The target is a START-like domain-containing protein from Bacteroidales; the sequence shown may be one domain of it. The binder is a nanobody, and both chains are numbered sequentially as shown.

Target sequence: MTKEKFHIEYDMRNTPVAMLWSYISTAYGLKEWFADNARQTGKEVVLDWNGVEQTVQIVAIRTDKFVRYHWAEENDKSYFELRISQSELTDGTMLTVTDFAEPDDVEEAKDLWNYQIETLQRILGCV

Starting binder, the first parent sequence: QVQLVESGGGLVQAGGSLRLSCAASGFTLDLVKIRWYRQAPGKEREWVAAINFLLNRTYYADSVKGRFTISRDNAKNTVYLQMNSLKPEDTAVYYCNVELSPGLYISEDYWGQGTQVTVSA

A model of the two together, with the target as the first chain:
């Protein structure tokens, strides 16, 4: 079964790039919005939800631009990516999420990203 | 330990209804995702419906929208699949599955034993 790639763009308003970067690229940042807890050893981040741990591996990273994570237990080349850019319309900071899901899971995956990014936006003062 | 037990399957005539139950133990329903799958003889297992307890939202495959409804009873730690307007094409073994990390890709998921649904013409 072939996973579907999708993108979601979020307006992060006037959030400084370095601040957004710290929240998307570190365990300290991720535990504030993405997971209940997180710890990092090298390129591996162990994320915890409701007492269940999952490991992601940083497979590509460019400071202040993007970070790409692969779920360590997946046997494919899928990933999720968090990418920072500037809005051409507002000069504001934009966050683009790229992810993969089975076709029948894409709707729920997008709902989940909206839910989690809304938490991040509240922390950063964007909403 | 995590366990899922399906029940409520049986033989029903086309146009009829059944309610399947998925009784959960070893975890609470608060922050999990539960899905119903089915597998007909000689076919690949297919997704039918889902409930995401973190999001408090339900999702359905196109083939069952409007006919099937997923619901919950947190006091009984149970998820239900109400199947109305059943068709012979709905004949399958129905499985429930729990994903303990509803916000992300699963790293651990658990399956029930399945319950047979047979819809006669």
């Amino acid at each position: 079964m072939t996973k579907e790639k999708f993108h979601i763009e979020y307006d992060m308003r006037n959030t400084p790039v370095a601040m957004l970067w710290s929240y998307i690229s570190t365990a300290y940042g991720l535990k504030e919005w993405f997971a209940d807890n997180a710890r990092q050893t090298g390129k591996e981040v162990v994320l915890d939800w409701n007492g269940v741990e999952q490991t992601v591996q940083i497979v590509a990273i460019r400071t202040d631009k993007f970070v790409r994570y692969h779920w360590a237990e997946e046997n494919d080349k899928s990933y999720f990516e968090l990418r920072i850019s500037q809005s051409e319309l507002t000069d504001g900071t934009m966050l683009t999420v790229t992810d993969f899901a089975e076709p029948d899971d894409v709707e729920e995956a997008k709902d989940l990203w909206n839910y989690q990014i809304e938490t991040l936006q509240r922390i950063l003062g964007c909403v | 330990q995590v366990q899922l037990v399906e029940s409520g399957g049986g033989l029903v005539q086309a146009g009829g209804s059944l309610r399947l139950s998925c009784a959960a133990s070893g975890f609470t329903l608060d922050l999990v995702k539960i899905r119903w799958y089915r597998q007909a003889p000689g076919k690949e297992r297919e997704w039918v419906a889902a409930i995401n307890f973190l999001l408090n939202r339900t999702y359905y495959a196109d083939s069952v929208k409007g006919r099937f409804t997923i619901s919950r009873d947190n006091a009984k730690n149970t998820v239900y699949l109400q199947m109305n307007s059943l068709k012979p094409e709905d004949t399958a073994v129905y499985y429930c599955n729990v994903e303990l990390s509803p916000g992300l890709y699963i790293s651990e998921d658990y399956w029930g034993q399945g319950t047979q649904v047979t819809v006669s013409a």

Every structure and every outcome below is computed, read from predicted complexes judged at the binding interface, and none has been measured in a laboratory.

## L55E

Does L55E make the binder bind the target better? No, the predicted binding is far worse, and the parent sequence stays as it is.

L55 sits in CDR2 of the binder, where it packs against D111, L112 and Y115 on a target helix. With E55 in its place, the model no longer settles on a trustworthy position for this residue. A likely reason is charge: glutamate swaps a greasy side chain for a negative one, right beside the target's own negative D111.

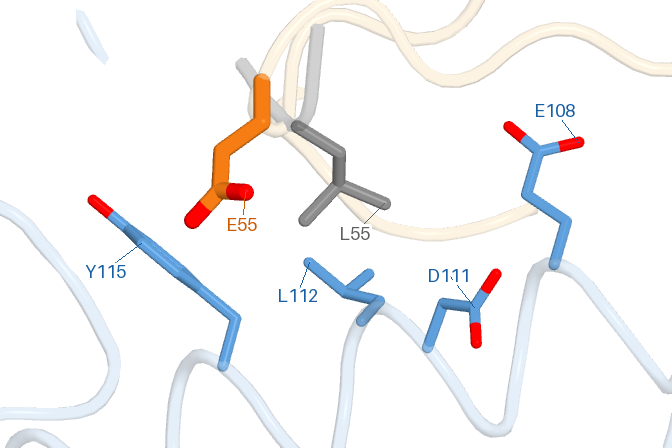
Close-up of L55E, with the old side chain in gray, the new one in orange and target residues E108, D111, L112 and Y115 in blue. These views use one predicted model apiece and draw its polar contacts as dashes; the text goes by what most predictions agree on, which may be fewer bonds.

## R35H

Suppose we are tempted to drop R35H from the panel. Would that mean missing a better binder? No, it can be dropped; binding is predicted to decline sharply, and the parent sequence is unchanged.

R35, in CDR1, forms a salt bridge with the target's D105. H35 has no reliably modelled placement, so that contact can't be counted on. Histidine is smaller than arginine and mostly uncharged at neutral pH, which probably makes it a poor partner for an acid.

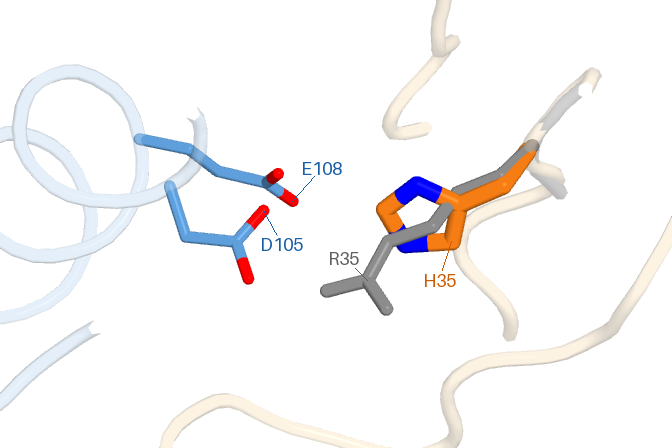
Close-up of R35H, with the variant laid onto the earlier design's pose and target residues D105 and E108 drawn.

## L54F with L104Y

Is the interaction with the target likely to be reinforced by L54F and L104Y together? No, it is likely undermined, and by a large margin in the predictions. The parent sequence carries on without them.

L54, in CDR2, packs on the target's Y115. L104, in CDR3, packs on W49 and W71, two tryptophans on the target's strands. After the double replacement, neither F54 nor Y104 is placed with any certainty. Both new side chains are bulkier than leucine, so crowding is possible, but the pair can't tell us which replacement does the harm.

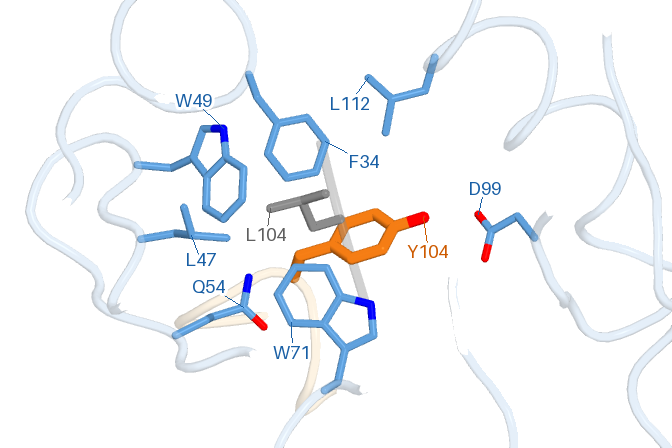
Close-up of L104Y, with target residues F34, L47, W49, Q54, W71, D99 and L112 drawn.

## Y59F with S101T

Do Y59F and S101T undermine what the parent sequence already does well against the target? Yes, the predicted binding drops steeply, and neither is carried forward.

Y59, in CDR2, packs on the target's E107, E108 and D111 and also hydrogen-bonds to D111. S101, in CDR3, makes only slight contact with V52 and Q54. The model is unsure where either new residue goes. Phenylalanine keeps the aromatic ring but lacks the hydroxyl, so losing the hydrogen bond to D111 may matter. Still, S101T comes along with it, and the blame can't be assigned.

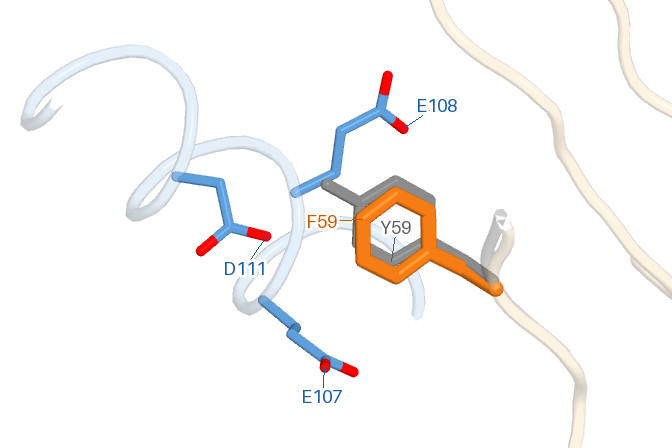
Close-up of Y59F, with the variant laid onto the earlier design's pose and target residues E107, E108 and D111 drawn.

## L55V with I106Y

Is binding lost with L55V and I106Y? Yes, it is expected to fall far below the parent sequence, which therefore stays.

We are back at L55, with its packing on the target's D111, L112 and Y115. I106, in CDR3, only grazes Q54 and E74. Neither V55 nor Y106 gets a dependable position. Valine is still greasy but smaller than leucine, so it may fill the spot less well. Tyrosine at 106 could equally be the problem, and this candidate doesn't separate the two.

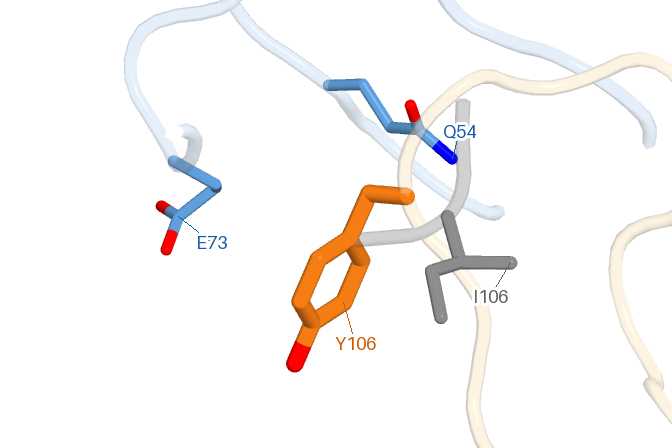
Close-up of I106Y, with target residues Q54 and E73 drawn.

## K33R

Does K33R make the binder bind the target better? Yes, predicted binding goes up, and R33 becomes part of the parent sequence.

K33, in CDR1, packs on the target's E108 and forms a salt bridge with it. R33 keeps both of those contacts and adds a second salt bridge, to D105. The positive charge is the same, but arginine's larger charged group can more readily engage two acids at once, which plausibly suits this acidic stretch of helix.

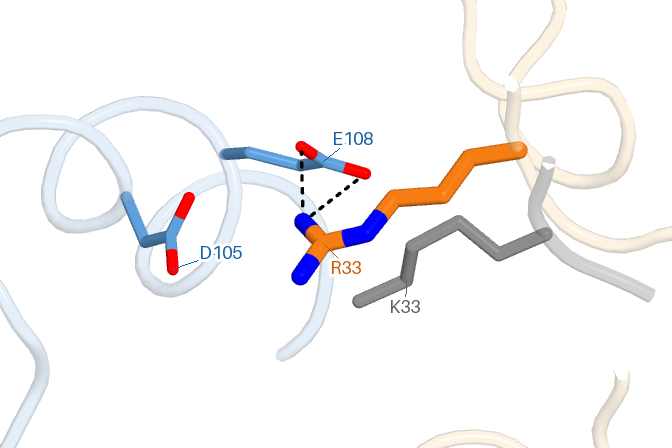
Close-up of K33R, with target residues D105 and E108 drawn.

## L54G

If we left L54G out of the panel, would we miss a better binder? No, it can go; the model expects much weaker binding, and the parent sequence keeps L54.

This time position 54 changes alone. L54 packs on the target's Y115, while G54 holds no lasting contact with the target. Glycine has no side chain to offer, so the simplest inference is that the greasy contact with Y115 disappears with the leucine.

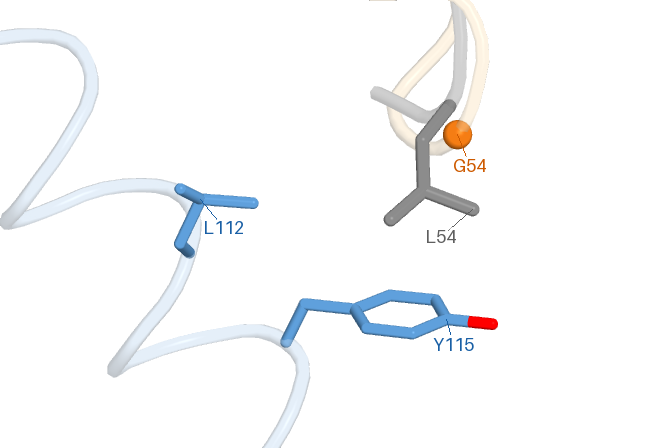
Close-up of L54G, with target residues L112 and Y115 drawn.

## L55N with P102N

Are L55N and P102N likely to reinforce the interaction with the target? No, they likely undermine it, with a large predicted loss. The parent sequence stands.

L55 packs on the target's D111, L112 and Y115, and P102, in CDR3, packs on W49. Neither asparagine is confidently placed. Both replacements put a polar side chain where a less polar one meets the target, a plausible cost at either position, though the pair doesn't show how the loss divides between them.

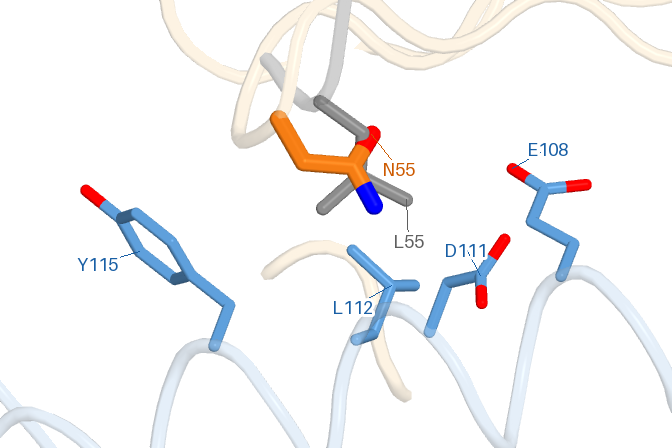
Close-up of L55N, with target residues E108, D111, L112 and Y115 drawn.

## N52G

Does N52G undermine what the parent sequence already does well? Yes, and the computed effect is large, so N52 is retained.

N52, in CDR2, both packs on the target's E108 and hydrogen-bonds to it. G52 has no clear place in the modelled interface. Since glycine lacks a side chain, it can't replace asparagine's polar group, and losing that partner for E108 is a reasonable explanation.

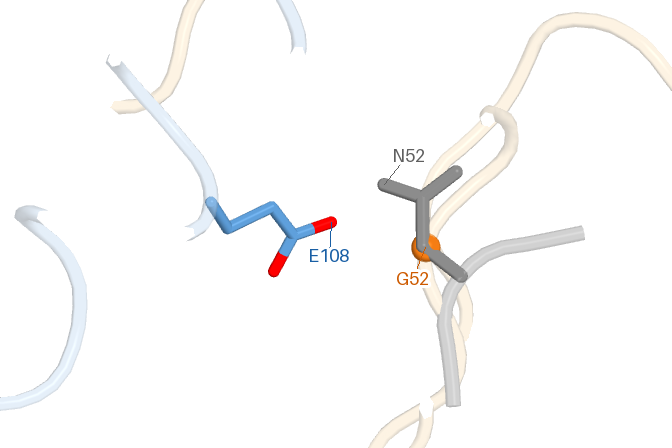
Close-up of N52G, with target residue E108 drawn.

## L54A

Is binding lost with L54A? Yes, it is predicted to decline, though less severely than with L54G. The parent sequence is again unchanged.

A54 keeps just a trace of the contact that L54 makes with the target's Y115. Elsewhere, the binder's L104 gains packing on A109, which evidently doesn't make up the difference. Alanine is nonpolar but small, so side-chain size seems to matter here: leucine ranks above alanine, and alanine above glycine.

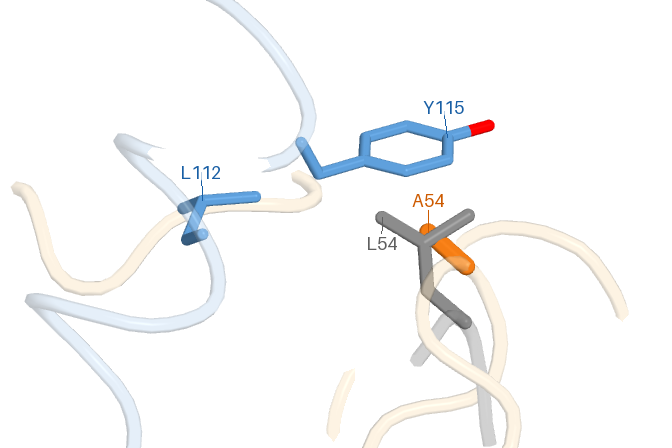
Close-up of L54A, with target residues L112 and Y115 drawn.

## Y59N

Does Y59N make the binder bind the target better? No, it is predicted to bind far worse, and Y59 remains in the parent sequence.

Here the replacement at 59 comes alone. Y59 packs on the target's E107, E108 and D111 and hydrogen-bonds to D111; N59 is not confidently positioned against any of them. Asparagine is polar, but it has no aromatic ring, so polarity without the ring's bulk appears insufficient.

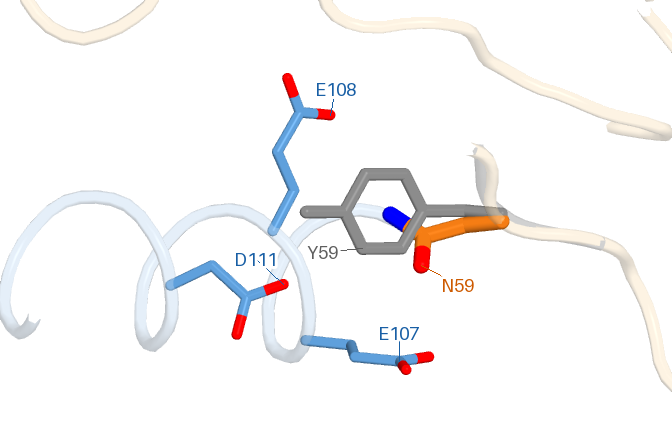
Close-up of Y59N, with the variant laid onto the earlier design's pose and target residues E107, E108 and D111 drawn.

## Y59N with Y105L

Now Y59N returns with a partner, Y105L. Would skipping this candidate mean missing a better binder? No, it can be skipped; predicted binding is again far below the parent sequence, which doesn't change.

Y105, in CDR3, packs on the target's W71, and Y59 makes the contacts just described. Both new residues lack a credible placement. Because Y59N alone already brings a large loss, this result says little about Y105L, except that it doesn't rescue the binder.

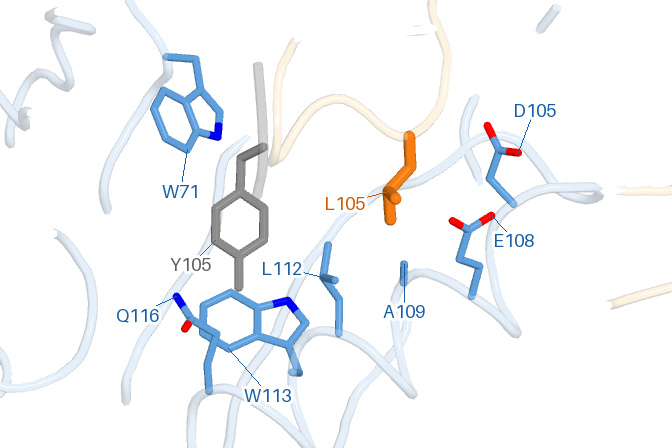
Close-up of Y105L, with the variant laid onto the earlier design's pose and target residues W71, D105, E108, A109, L112, W113 and Q116 drawn.

## L55I

Is the interaction with the target likely to be reinforced by L55I? No, it is likely left as is: predicted binding is about the same, and the parent sequence keeps its leucine.

I55 packs on the same three target residues as L55 does: D111, L112 and Y115. Isoleucine and leucine are equally greasy and the same size, differing only in where they branch, so an even result makes sense.

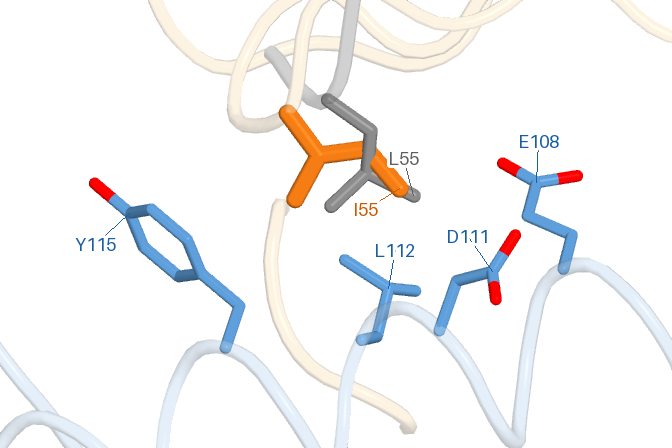
Close-up of L55I, with target residues E108, D111, L112 and Y115 drawn.

## R33P with I106L

Do R33P and I106L undermine what the parent sequence does well? Yes, badly so in the predictions, and neither is adopted.

R33 forms salt bridges with the target's D105 and E108, while I106 packs on W71. Neither replacement can be located with confidence. Proline carries no charge, so it can't form those salt bridges, which is a likely contributor. Leucine is a mild swap for isoleucine, but its share of the loss is untested.

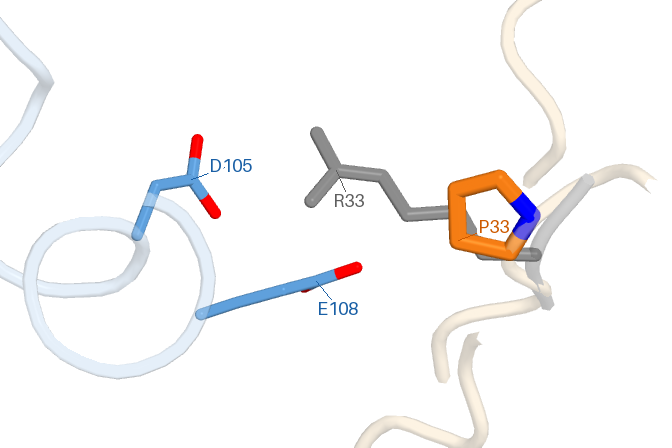
Close-up of R33P, with the variant laid onto the earlier design's pose and target residues D105 and E108 drawn.

## R57K with G103Y

Is binding lost with R57K and G103Y? No, it is predicted to be gained, and both replacements enter the parent sequence.

R57, in CDR2, has a salt bridge with the target's D111; K57 keeps it and packs on D111 too. G103, in CDR3, merely brushes W49, whereas Y103 packs on F34, W49, W71 and L112 and hydrogen-bonds to Q116. The neighboring P102 also gains packing on L112. An aromatic side chain plausibly suits this tryptophan-rich surface, but the two replacements arrive together, so the gain belongs to the pair.

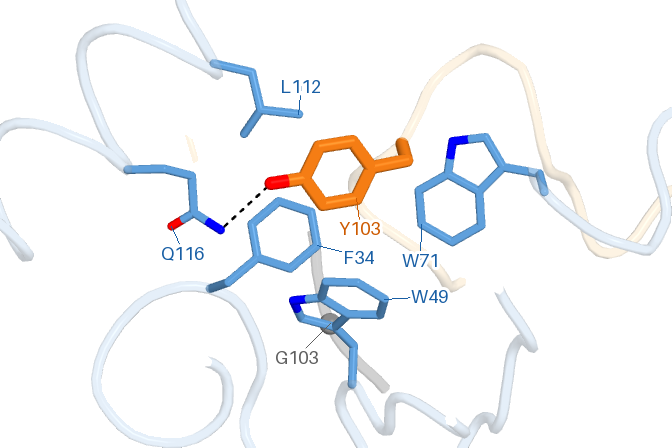
Close-up of G103Y, with the old binder laid onto the new pose and target residues F34, W49, W71, L112 and Q116 drawn.

## Y59I

Does Y59I make the binder bind the target better? No, the predicted binding is far worse, and Y59 stays in the parent sequence.

I59 keeps no steady contact with the target. Other contacts go as well: R35 with D105, W47 with D104, and L55 with L112. New packing by L55 on E108 and by L100 on N50 doesn't compensate. Isoleucine is greasy, with neither ring nor hydroxyl, so it probably can't do tyrosine's job beside these acids.

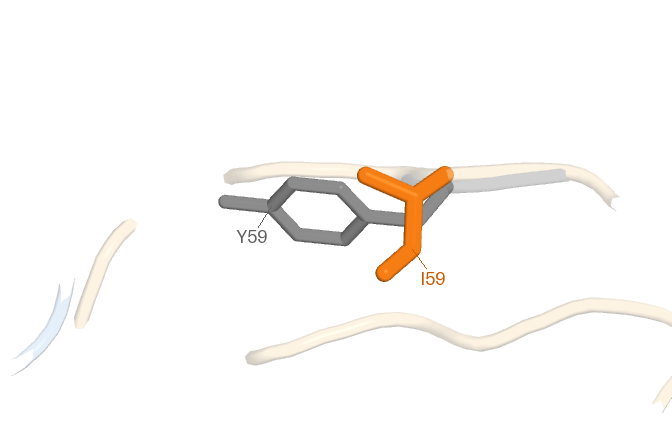
Close-up of Y59I, with the old binder laid onto the new pose; no target residue is close enough to be drawn.

## L31Y

Could L31Y be dropped from the panel without missing a better binder? No, it is worth keeping; it is predicted to bind better, and Y31 joins the parent sequence.

L31, in CDR1, has no steady target contact in the current parent sequence, whereas Y31 packs on the target's N50. The whole pose also shifts. R33 gains a salt bridge with D105 and Y105 gains packing on W49, while R35 loses its salt bridge with D105, S101 its hydrogen bond to Q54, and P102 its packing on W49. Tyrosine's larger, partly polar side chain may suit N50, but the contacts don't show how much of the gain comes from that and how much from the shift.

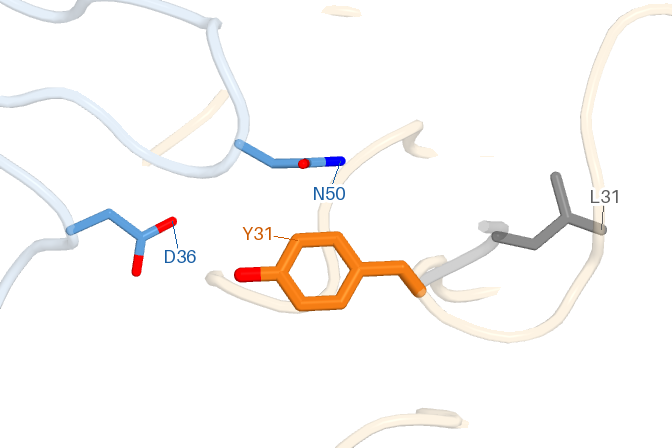
Close-up of L31Y, with the old binder laid onto the new pose and target residues D36 and N50 drawn.

## The best design

The last parent sequence is the best overall. It carries K33R, R57K, G103Y and L31Y, and is predicted to bind far better than the starting binder.

Final binder: QVQLVESGGGLVQAGGSLRLSCAASGFTLDYVRIRWYRQAPGKEREWVAAINFLLNKTYYADSVKGRFTISRDNAKNTVYLQMNSLKPEDTAVYYCNVELSPYLYISEDYWGQGTQVTVSA

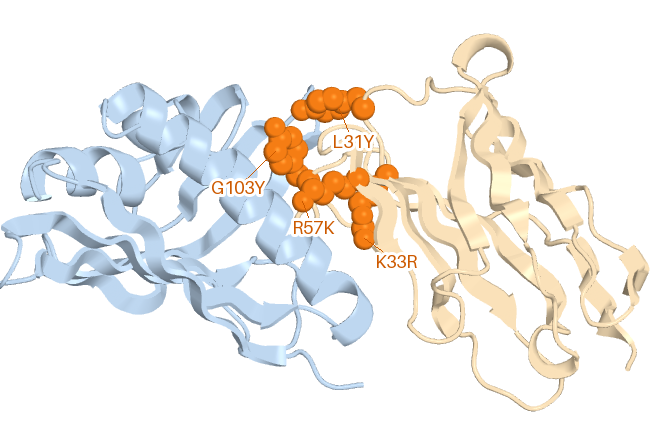
The whole final complex, with the target in pale blue, the binder in pale orange and the side chains that differ from the start as orange spheres.

## What this target wants from a binder

The target offers an acidic helix with greasy patches, next to strands bearing tryptophans. The predictions favor a binder that matches each part.

Facing the acids, position 33 does best with arginine, which reaches both D105 and E108. Position 57 wants a positive charge for D111; lysine serves in the final design, though it was tried only alongside G103Y. Position 52 favors asparagine, whose loss to glycine is costly. Position 59 favors tyrosine: asparagine and isoleucine each fall far short alone, and phenylalanine does so alongside S101T, hinting that ring and hydroxyl both count. R35 mattered early on, but its salt bridge is gone from the final pose, where R33 holds D105, so its present value is uncertain.

On the greasy side, position 55 accepts leucine or isoleucine against L112 and Y115, but not glutamate. Position 54 wants leucine's bulk against Y115, since alanine is worse and glycine worse still. Larger may not be better there, but phenylalanine was tried only together with L104Y.

In CDR3, tyrosines at 103 and 105 lie against W49, L112 and Q116 in the final model, with L104 and I106 packing nearby. Aromatic and greasy side chains look suitable here, although every replacement in this loop came with another elsewhere, so none is proven on its own. At position 31, tyrosine against N50 is favored over leucine.

What to avoid follows from this: negative charge facing the acidic helix, glycine or other small residues where packing is needed, and the loss of a side chain that pairs with D105, E108 or D111.